Side-chain substitutions in an antibody Fv designed against a Pantoea NIPSNAP protein

The starting design was an antibody Fv modelled against a mostly helical surface of a NIPSNAP domain-containing protein from Pantoea.

Target sequence: MTFRLDEHLHNRMDKMKQVRIYTLKDSQSAEIYFHKHWPRHRVSLPAFDIYVNDVYLGENCQVIATVTYQEGADIQAINQKYMSSEAFMSDMKGFDMSSILRVDEITIKETLF

Starting design: VH: QVQLQESGPGLVKPSETLSLTCTVSGFSISGYFWHWVRQAPGKGLEWLGVINTGRFANYNTPFTSRLTISVDTSKNQFSLKLSSVTAADTAVYYCARDDSDAFDHWGQGTLVTVSS VL: EIVLTQSPDFQSVTPKEKVTITCRASQSVLDFLHWYQQKPDQSPKLLIKHASTLESGIPSRFSGSGSGTDFTLTINSLEAEDAATYYCQQDLKLPDTFGQGTKLEIK

The predicted pose of the binder on its target:
Amino acid sequence: MTFRLDEHLHNRMDKMKQVRIYTLKDSQSAEIYFHKHWPRHRVSLPAFDIYVNDVYLGENCQVIATVTYQEGADIQAINQKYMSSEAFMSDMKGFDMSSILRVDEITIKETLF
Amino acid sequence: QVQLQESGPGLVKPSETLSLTCTVSGFSISGYFWHWVRQAPGKGLEWLGVINTGRFANYNTPFTSRLTISVDTSKNQFSLKLSSVTAADTAVYYCARDDSDAFDHWGQGTLVTVSS
Amino acid sequence: EIVLTQSPDFQSVTPKEKVTITCRASQSVLDFLHWYQQKPDQSPKLLIKHASTLESGIPSRFSGSGSGTDFTLTINSLEAEDAATYYCQQDLKLPDTFGQGTKLEIK
């Protein structure tokens, strides 16, 4: 429990990355979510210490986002705070939330490049 | 009623920074997206960027290196700074509200002339 | 960036005529296409949102149609007050873009 041990662990835990895969009901919903709503998330999420790295439109009605959290973050709690916020309601205004069939959240264990 | 009003200097010298403020009245700036749009004399409308009460903005590509949009929730205002201006930046500048269904409210516009 | 091309650029029209203005997108914008009216020395005013939804307070002589890449604004029985420049705008894909405008004048 010394300061120097924490420094060694710090390099291993600098950032937490997550891949989020949103499966939409159809390609039109995926296009709208990707083009219209993810730019809104990009501007809103930093207030919650969530940073968008990349967003992709997949072939199977999927929107794939990579996001970064501060080290040691409680990802579930932070996302719940965002999703209950005025910012989230504003970001998603006009979008039919039932179009999102599921969300797969994959916390990244290790990055090769 | 929601009202938007642009303010700032109408004359800016080349290479200097254009600075404008949009004051929002009759409604809180929170919960909406706020845009800057400009129109060169005799020309069409050009979208510049958008912000909400978060820390980040989305900018039109030609402006990413010169444009900063910011928000001051305590004054119910958002602002534009465009650095390194040239005569090509002479335009009427509008602020606009986005309620996710197009730009439903616009400021009156303010002409900014870039001239020596 | 999605380019919106309007036709015509300019039209001189007689009152009570039907006027049609088109907007073509370089790629699909679904129904995220909106129409604005701008009178001289005034701010743009929202007329039609999502291709065909008339904004509150806009006269019913204005209508919009289309989806994807081809859109139309129609004025059914033009009035003198409709002399203005009309713009289409898409907001599906950033950056938001506008058509070049269509100026209507009254004969």

Residues are numbered sequentially along each chain, and those of the antibody are marked heavy or light. The light chain lay along the target from Gln28 to Pro39, with light Leu30, Phe32 and Leu92 around target Ile32 and light Asp91 forming a salt bridge to target Lys36. Heavy Phe33 rested against target Arg40, CDR-H2 covered target Val43 and its neighbours, and heavy Asp99 paired with target Lys93.

All structures were predicted, and the effect of each substitution was judged from the computed interface rather than measured. Each step began from the best design so far, called the template.

The first step, light Phe32→Tyr, altered a CDR-L1 ring that lay against target Ile32 and Lys36. The variant scored above the starting design and became the template. Tyrosine kept both contacts, although light Leu92 lost touch with target His35. A hydroxyl may suit the partly polar surroundings of a lysine, but no new hydrogen bond appeared to explain the gain.

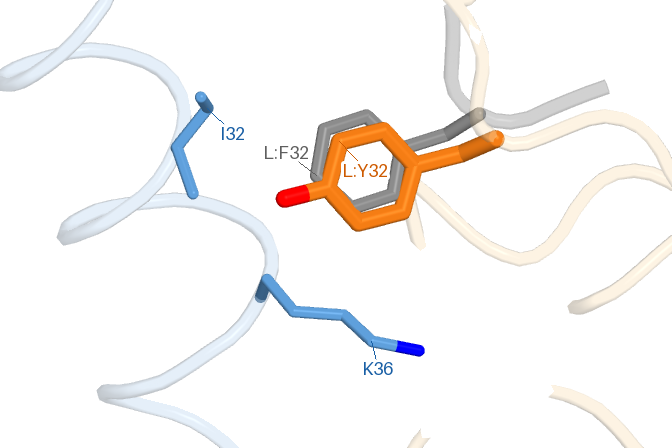
Light Phe32→Tyr beside target Ile32 and Lys36, with the old side chain gray, the new one orange and target residues blue. The close-ups each come from a single predicted structure, whose polar contacts are dashed; the text follows the consensus of the predictions, so the two can differ.

Heavy Phe33→Trp enlarged a CDR-H1 ring that touched target Arg40, Val43, Ser90 and Asp91. It was predicted to be neutral and was not kept. The indole met the same residues, now hydrogen bonding to Ser90, and light Leu92 regained target His35. Either ring apparently served in this pose.

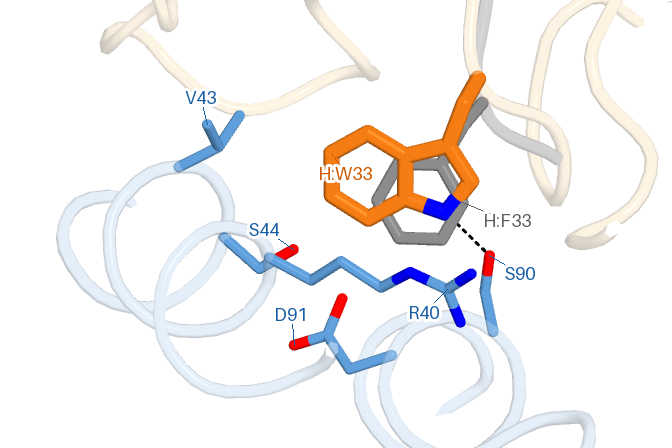
Heavy Phe33→Trp with target Arg40, Val43, Ser44, Ser90 and Asp91.

Next came heavy Ser100→Asp + light Leu92→Asp. The serine, in CDR-H3, hydrogen bonded to target Arg40 and touched Lys93, while the leucine, in CDR-L3, leaned on target Ile32. The pair scored far below the template and was dropped. No reliable pose emerged. Placing a carboxylate against a hydrophobic side chain could be costly, but this step alone could not separate the two substitutions.

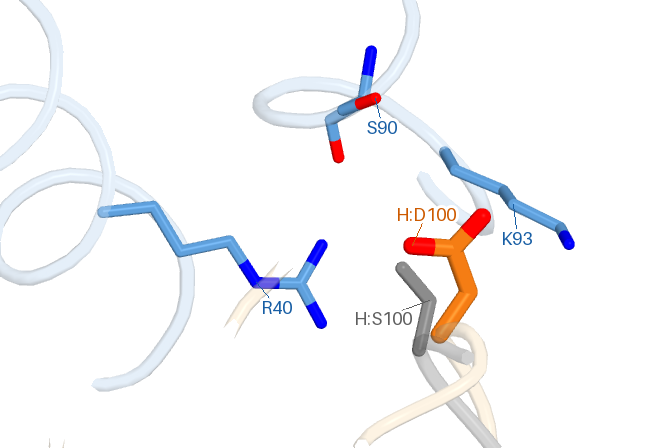
Heavy Ser100→Asp, with the variant laid onto the template's pose near target Arg40, Ser90 and Lys93.

Light Tyr32→Trp returned to the ring covering target Ile32 and Lys36. This variant ranked lower, so tyrosine stayed. Tryptophan reached Lys36 but no longer Ile32, suggesting that the larger ring system could not settle against both as the single rings had.

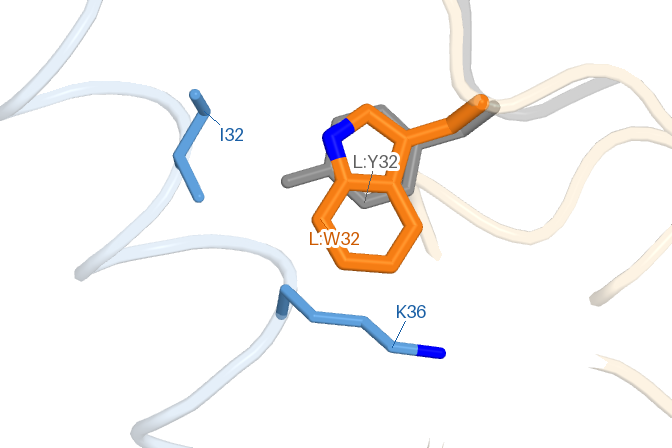
Light Tyr32→Trp beside target Ile32 and Lys36.

In CDR-H2, heavy Asn58→Leu replaced an amide that touched target Val43 and hydrogen bonded to Arg42 and the backbone of Pro39. The substitution was predicted to strengthen binding and entered the template. Leucine nestled against target Pro39 and Val43, and light Leu92 recovered target His35. The amide's hydrogen bonds disappeared, as did one from the heavy Ala57 backbone to target Arg42. Because interface hydrogen bonds largely replace bonds to water, covering this nonpolar patch was plausibly worth more.

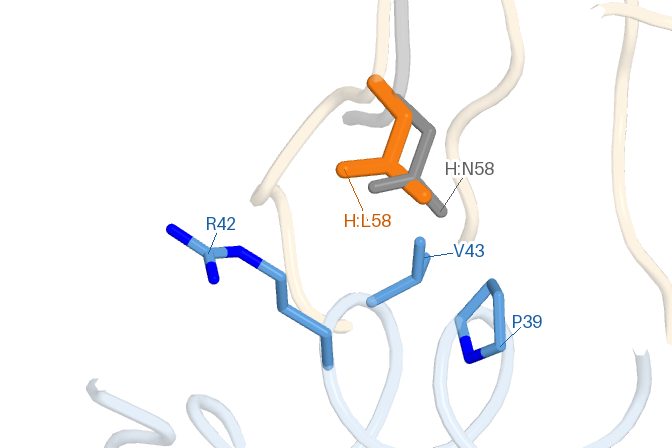
Heavy Asn58→Leu with target Pro39, Arg42 and Val43.

Heavy Ile51→Met changed a CDR-H2 residue that only grazed target Val43. The variant scored level with the template, which was retained. Methionine came no more firmly into contact, and light Leu92 slipped off target Ile32. The position seemed too peripheral for the exchange to matter.

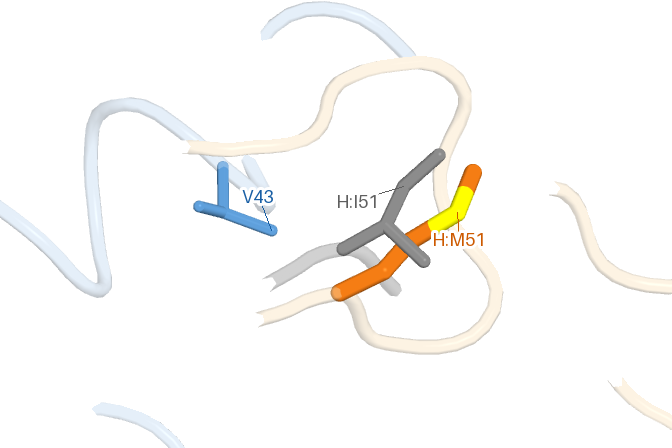
Heavy Ile51→Met near target Val43.

Light Leu92→Gln put an amide where leucine had touched target Ile32 and His35. It was predicted to be strongly deleterious and was rejected. The complex could not be modelled with confidence, leaving the new contacts unknown. Since glutamine is uncharged, the loss of hydrophobic surface here was probably damaging in itself.

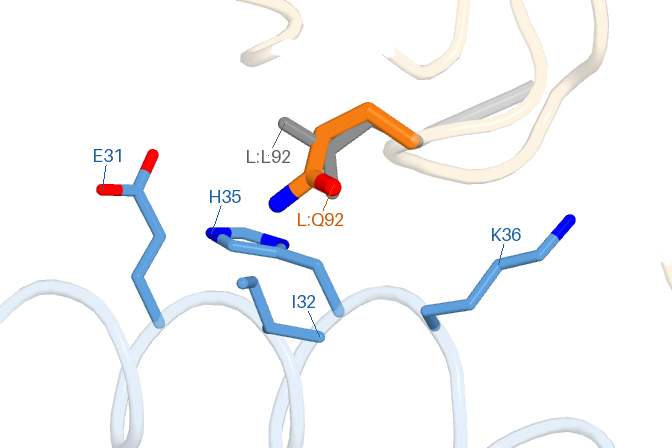
Light Leu92→Gln, with the variant laid onto the template's pose near target Glu31, Ile32, His35 and Lys36.

Heavy Phe33→His + heavy Phe56→Lys exchanged two rings, the first then lying on target Arg40, Val43 and Ser90, the second, in CDR-H2, on target Arg42 and Pro46. The combination ranked far lower and was set aside. Histidine kept Arg40 and Val43 and traded Ser90 for a hydrogen bond to target Asp91, while heavy Asp98 gained a salt bridge to Arg40. Lysine lay along target Arg42, Val43 and Pro46, with its charge close to the arginine's. Repulsion, lost nonpolar surface or both may have outweighed the new polar contacts.

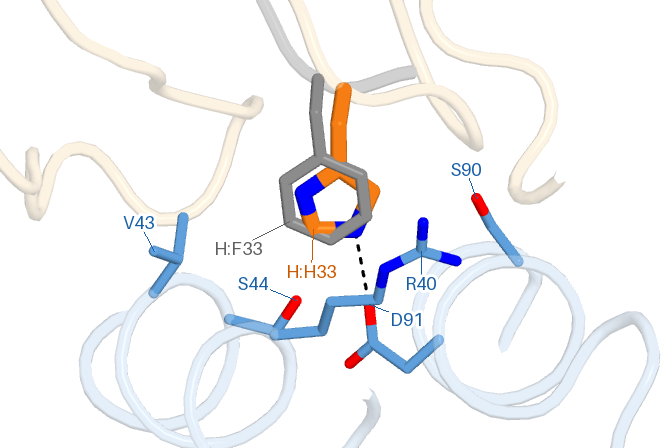
Heavy Phe33→His with target Arg40, Val43, Ser44, Ser90 and Asp91.

Heavy Ser100→Asp was then made alone. In this template the serine touched target Lys93 and made hydrogen bonds to Arg40 and the Ser90 backbone. The ranking was essentially unchanged, and serine stayed. Aspartate held no consistent contact with the target, so the serine's interactions appeared dispensable. This pointed to light Leu92→Asp as the likely cause of the earlier pair's steep fall, although the template had since changed.

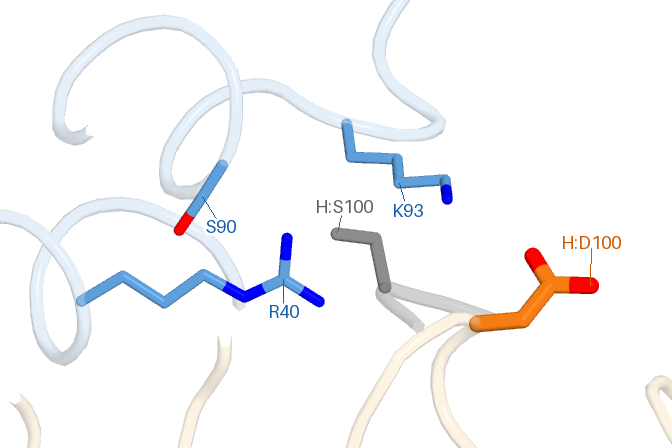
Heavy Ser100→Asp with target Arg40, Ser90 and Lys93.

The following step was heavy Phe33→Trp + heavy Gly54→Ala. The phenylalanine contacted target Arg40, Val43 and Ser90, while the glycine, in CDR-H2, merely brushed target Val43, Ser44, Pro46 and Ala47. Together the substitutions were predicted to be beneficial, and both were carried forward.

The antibody shifted on the target. Tryptophan lay against target Arg40 and Ser90 and hydrogen bonded to the latter's backbone, while alanine met target Glu86 and Ala87. Heavy Thr53 gained a hydrogen bond to target Glu86, heavy Asn52 moved from target Val43 and Ser44 to Ser90, and the heavy Gly31 backbone switched from target Ser90 to Lys93. Tryptophan alone had been neutral in an earlier template, so the added methyl group may have favored the new pose, by itself or with the indole. Alanine was not tested separately.

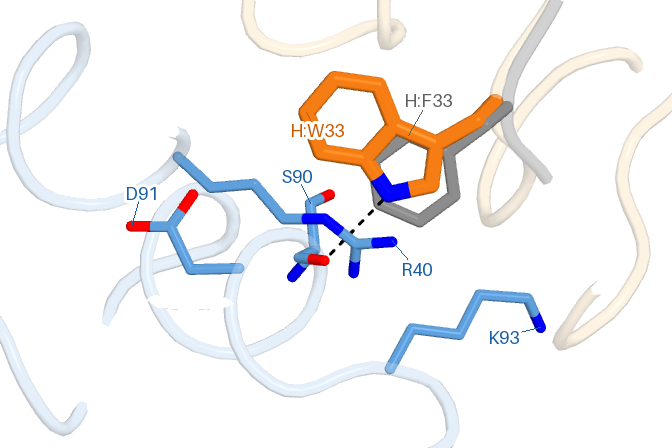
Heavy Phe33→Trp, with the old binder laid onto the new pose near target Arg40, Ser90, Asp91 and Lys93.

Heavy Asp98→Tyr placed a ring in CDR-H3, where aspartate had made only glancing contact with target Lys93. The variant scored below the template and was not adopted. Tyrosine hydrogen bonded to target Lys36, and heavy Tyr32 came against target Lys93, but heavy Asp99 lost its salt bridge to Lys93. That ion pair, or the loop's negative charge near the two lysines, probably mattered more than the added contacts.

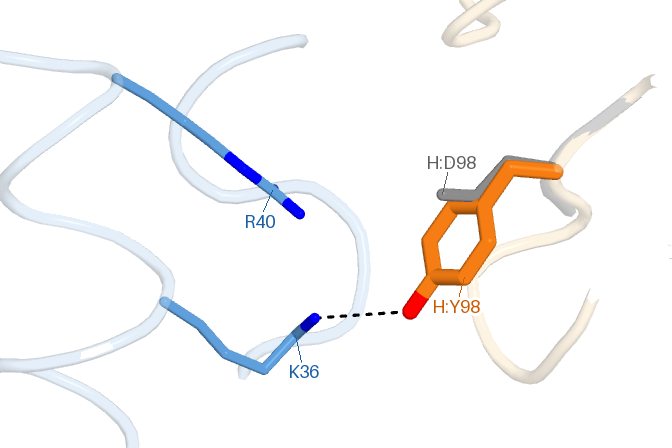
Heavy Asp98→Tyr with target Lys36 and Arg40.

Light Leu30→Ile moved the branch point of a CDR-L1 side chain touching target Gln28, Glu31 and Ile32. The predicted effect was neutral, and leucine remained. Isoleucine gave up Glu31 but still covered Gln28 and Ile32, which was apparently sufficient.

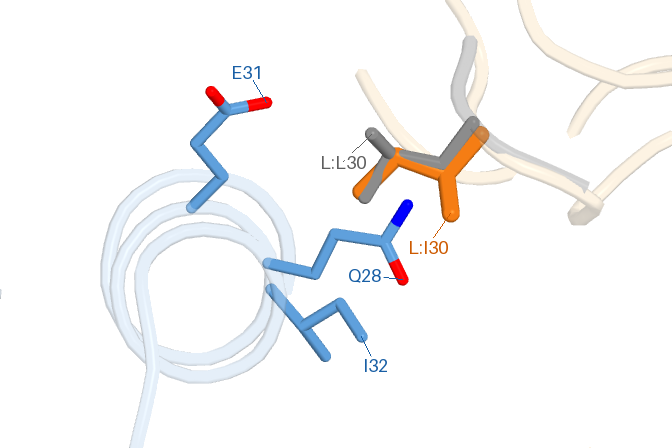
Light Leu30→Ile beside target Gln28, Glu31 and Ile32.

Light Lys93→Glu reversed the charge of a CDR-L3 residue resting on target His35. It was predicted to weaken binding, and the template stood. Glutamate kept that contact and even added a hydrogen bond to the histidine, so the contacts did not explain the loss.

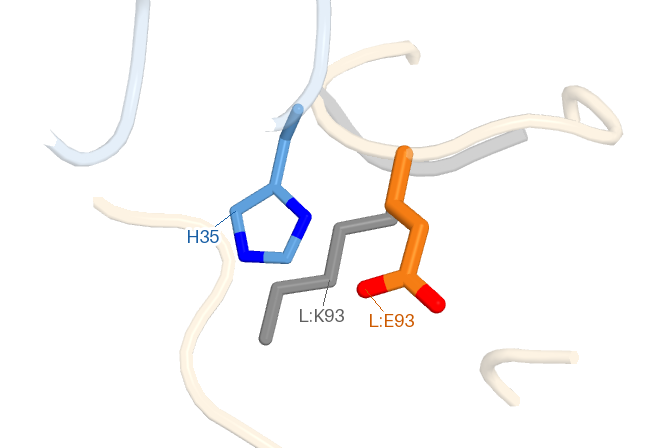
Light Lys93→Glu beside target His35.

Heavy Ala54→Asp added a carboxylate to the methyl group that met target Glu86 and Ala87. This variant fell far below the template and was discarded. Aspartate found no stable partner, heavy Asn52 lost target Ser90, and heavy Gly31 lost its bond to target Lys93. Heavy Trp33 gained a hydrogen bond to Ser90 but no longer lay against it. Repulsion from Glu86, perhaps with the extra bulk, likely unsettled this part of the interface.

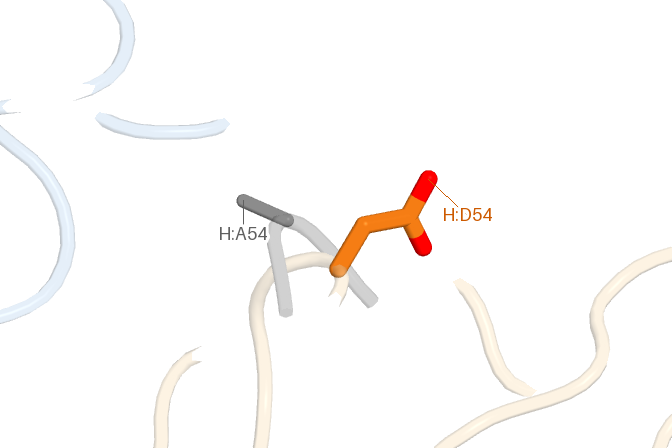
Heavy Ala54→Asp, with the old binder laid onto the new pose and no target residue close enough to be drawn.

Heavy Phe56→Thr removed a ring that by now spanned target Val43, Ser44, Ala47 and Ala87. The variant ranked about equal with the template, and phenylalanine was kept. Threonine reached only Val43 and Ser44, and heavy Asn52 lost target Ser90. In the shifted pose, the ring's wider reach seemed to add little.

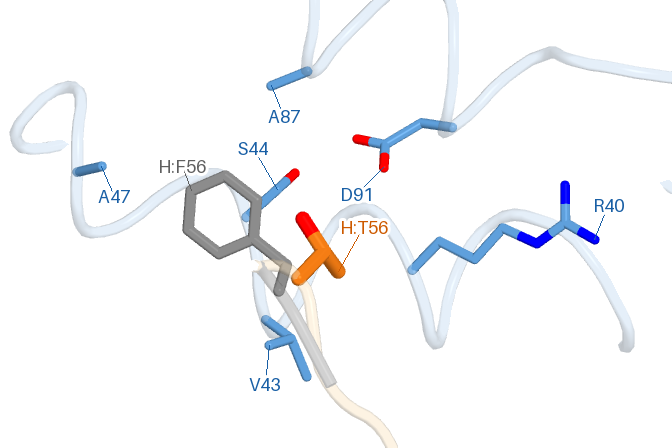
Heavy Phe56→Thr with target Arg40, Val43, Ser44, Ala47, Ala87 and Asp91.

The best design of the series carried light Phe32→Tyr + heavy Phe33→Trp + heavy Gly54→Ala + heavy Asn58→Leu. It ranked far higher than the starting design, and its interface was predicted with confidence.

Final design: VH: QVQLQESGPGLVKPSETLSLTCTVSGFSISGYWWHWVRQAPGKGLEWLGVINTARFALYNTPFTSRLTISVDTSKNQFSLKLSSVTAADTAVYYCARDDSDAFDHWGQGTLVTVSS VL: EIVLTQSPDFQSVTPKEKVTITCRASQSVLDYLHWYQQKPDQSPKLLIKHASTLESGIPSRFSGSGSGTDFTLTINSLEAEDAATYYCQQDLKLPDTFGQGTKLEIK

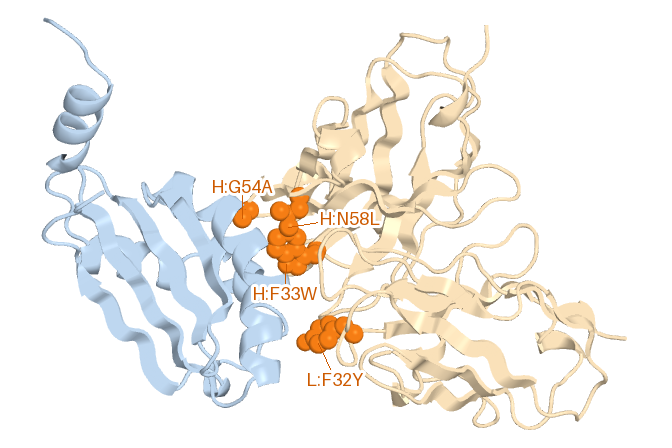
The whole final complex, with the target pale blue, the binder pale orange and side chains that differ from the start as orange spheres.

Overall, the predictions favored nonpolar cover for two patches on the target. Around target Ile32 and His35, they preferred leucine at light 92 and tyrosine at light 32, with either leucine or isoleucine at light 30. Near target Pro39 and Val43, they preferred leucine to a hydrogen-bonding amide at heavy 58. They also favored tryptophan at heavy 33 together with a small alanine at heavy 54, facing target Glu86, Ala87 and Ser90. Salt bridges completed the modelled interface, from light Asp91 and heavy Asp101 to target Lys36 and from heavy Asp99 to target Lys93, though these aspartates were never varied.

Methionine at heavy 51, threonine at heavy 56 and aspartate at heavy 100 were tolerated without gain. The predictions weighed most heavily against a polar residue at light 92, an acid at heavy 54, and histidine at heavy 33 combined with lysine at heavy 56. They also disfavored tryptophan at light 32, tyrosine at heavy 98 and glutamate at light 93, the last two despite their new hydrogen bonds.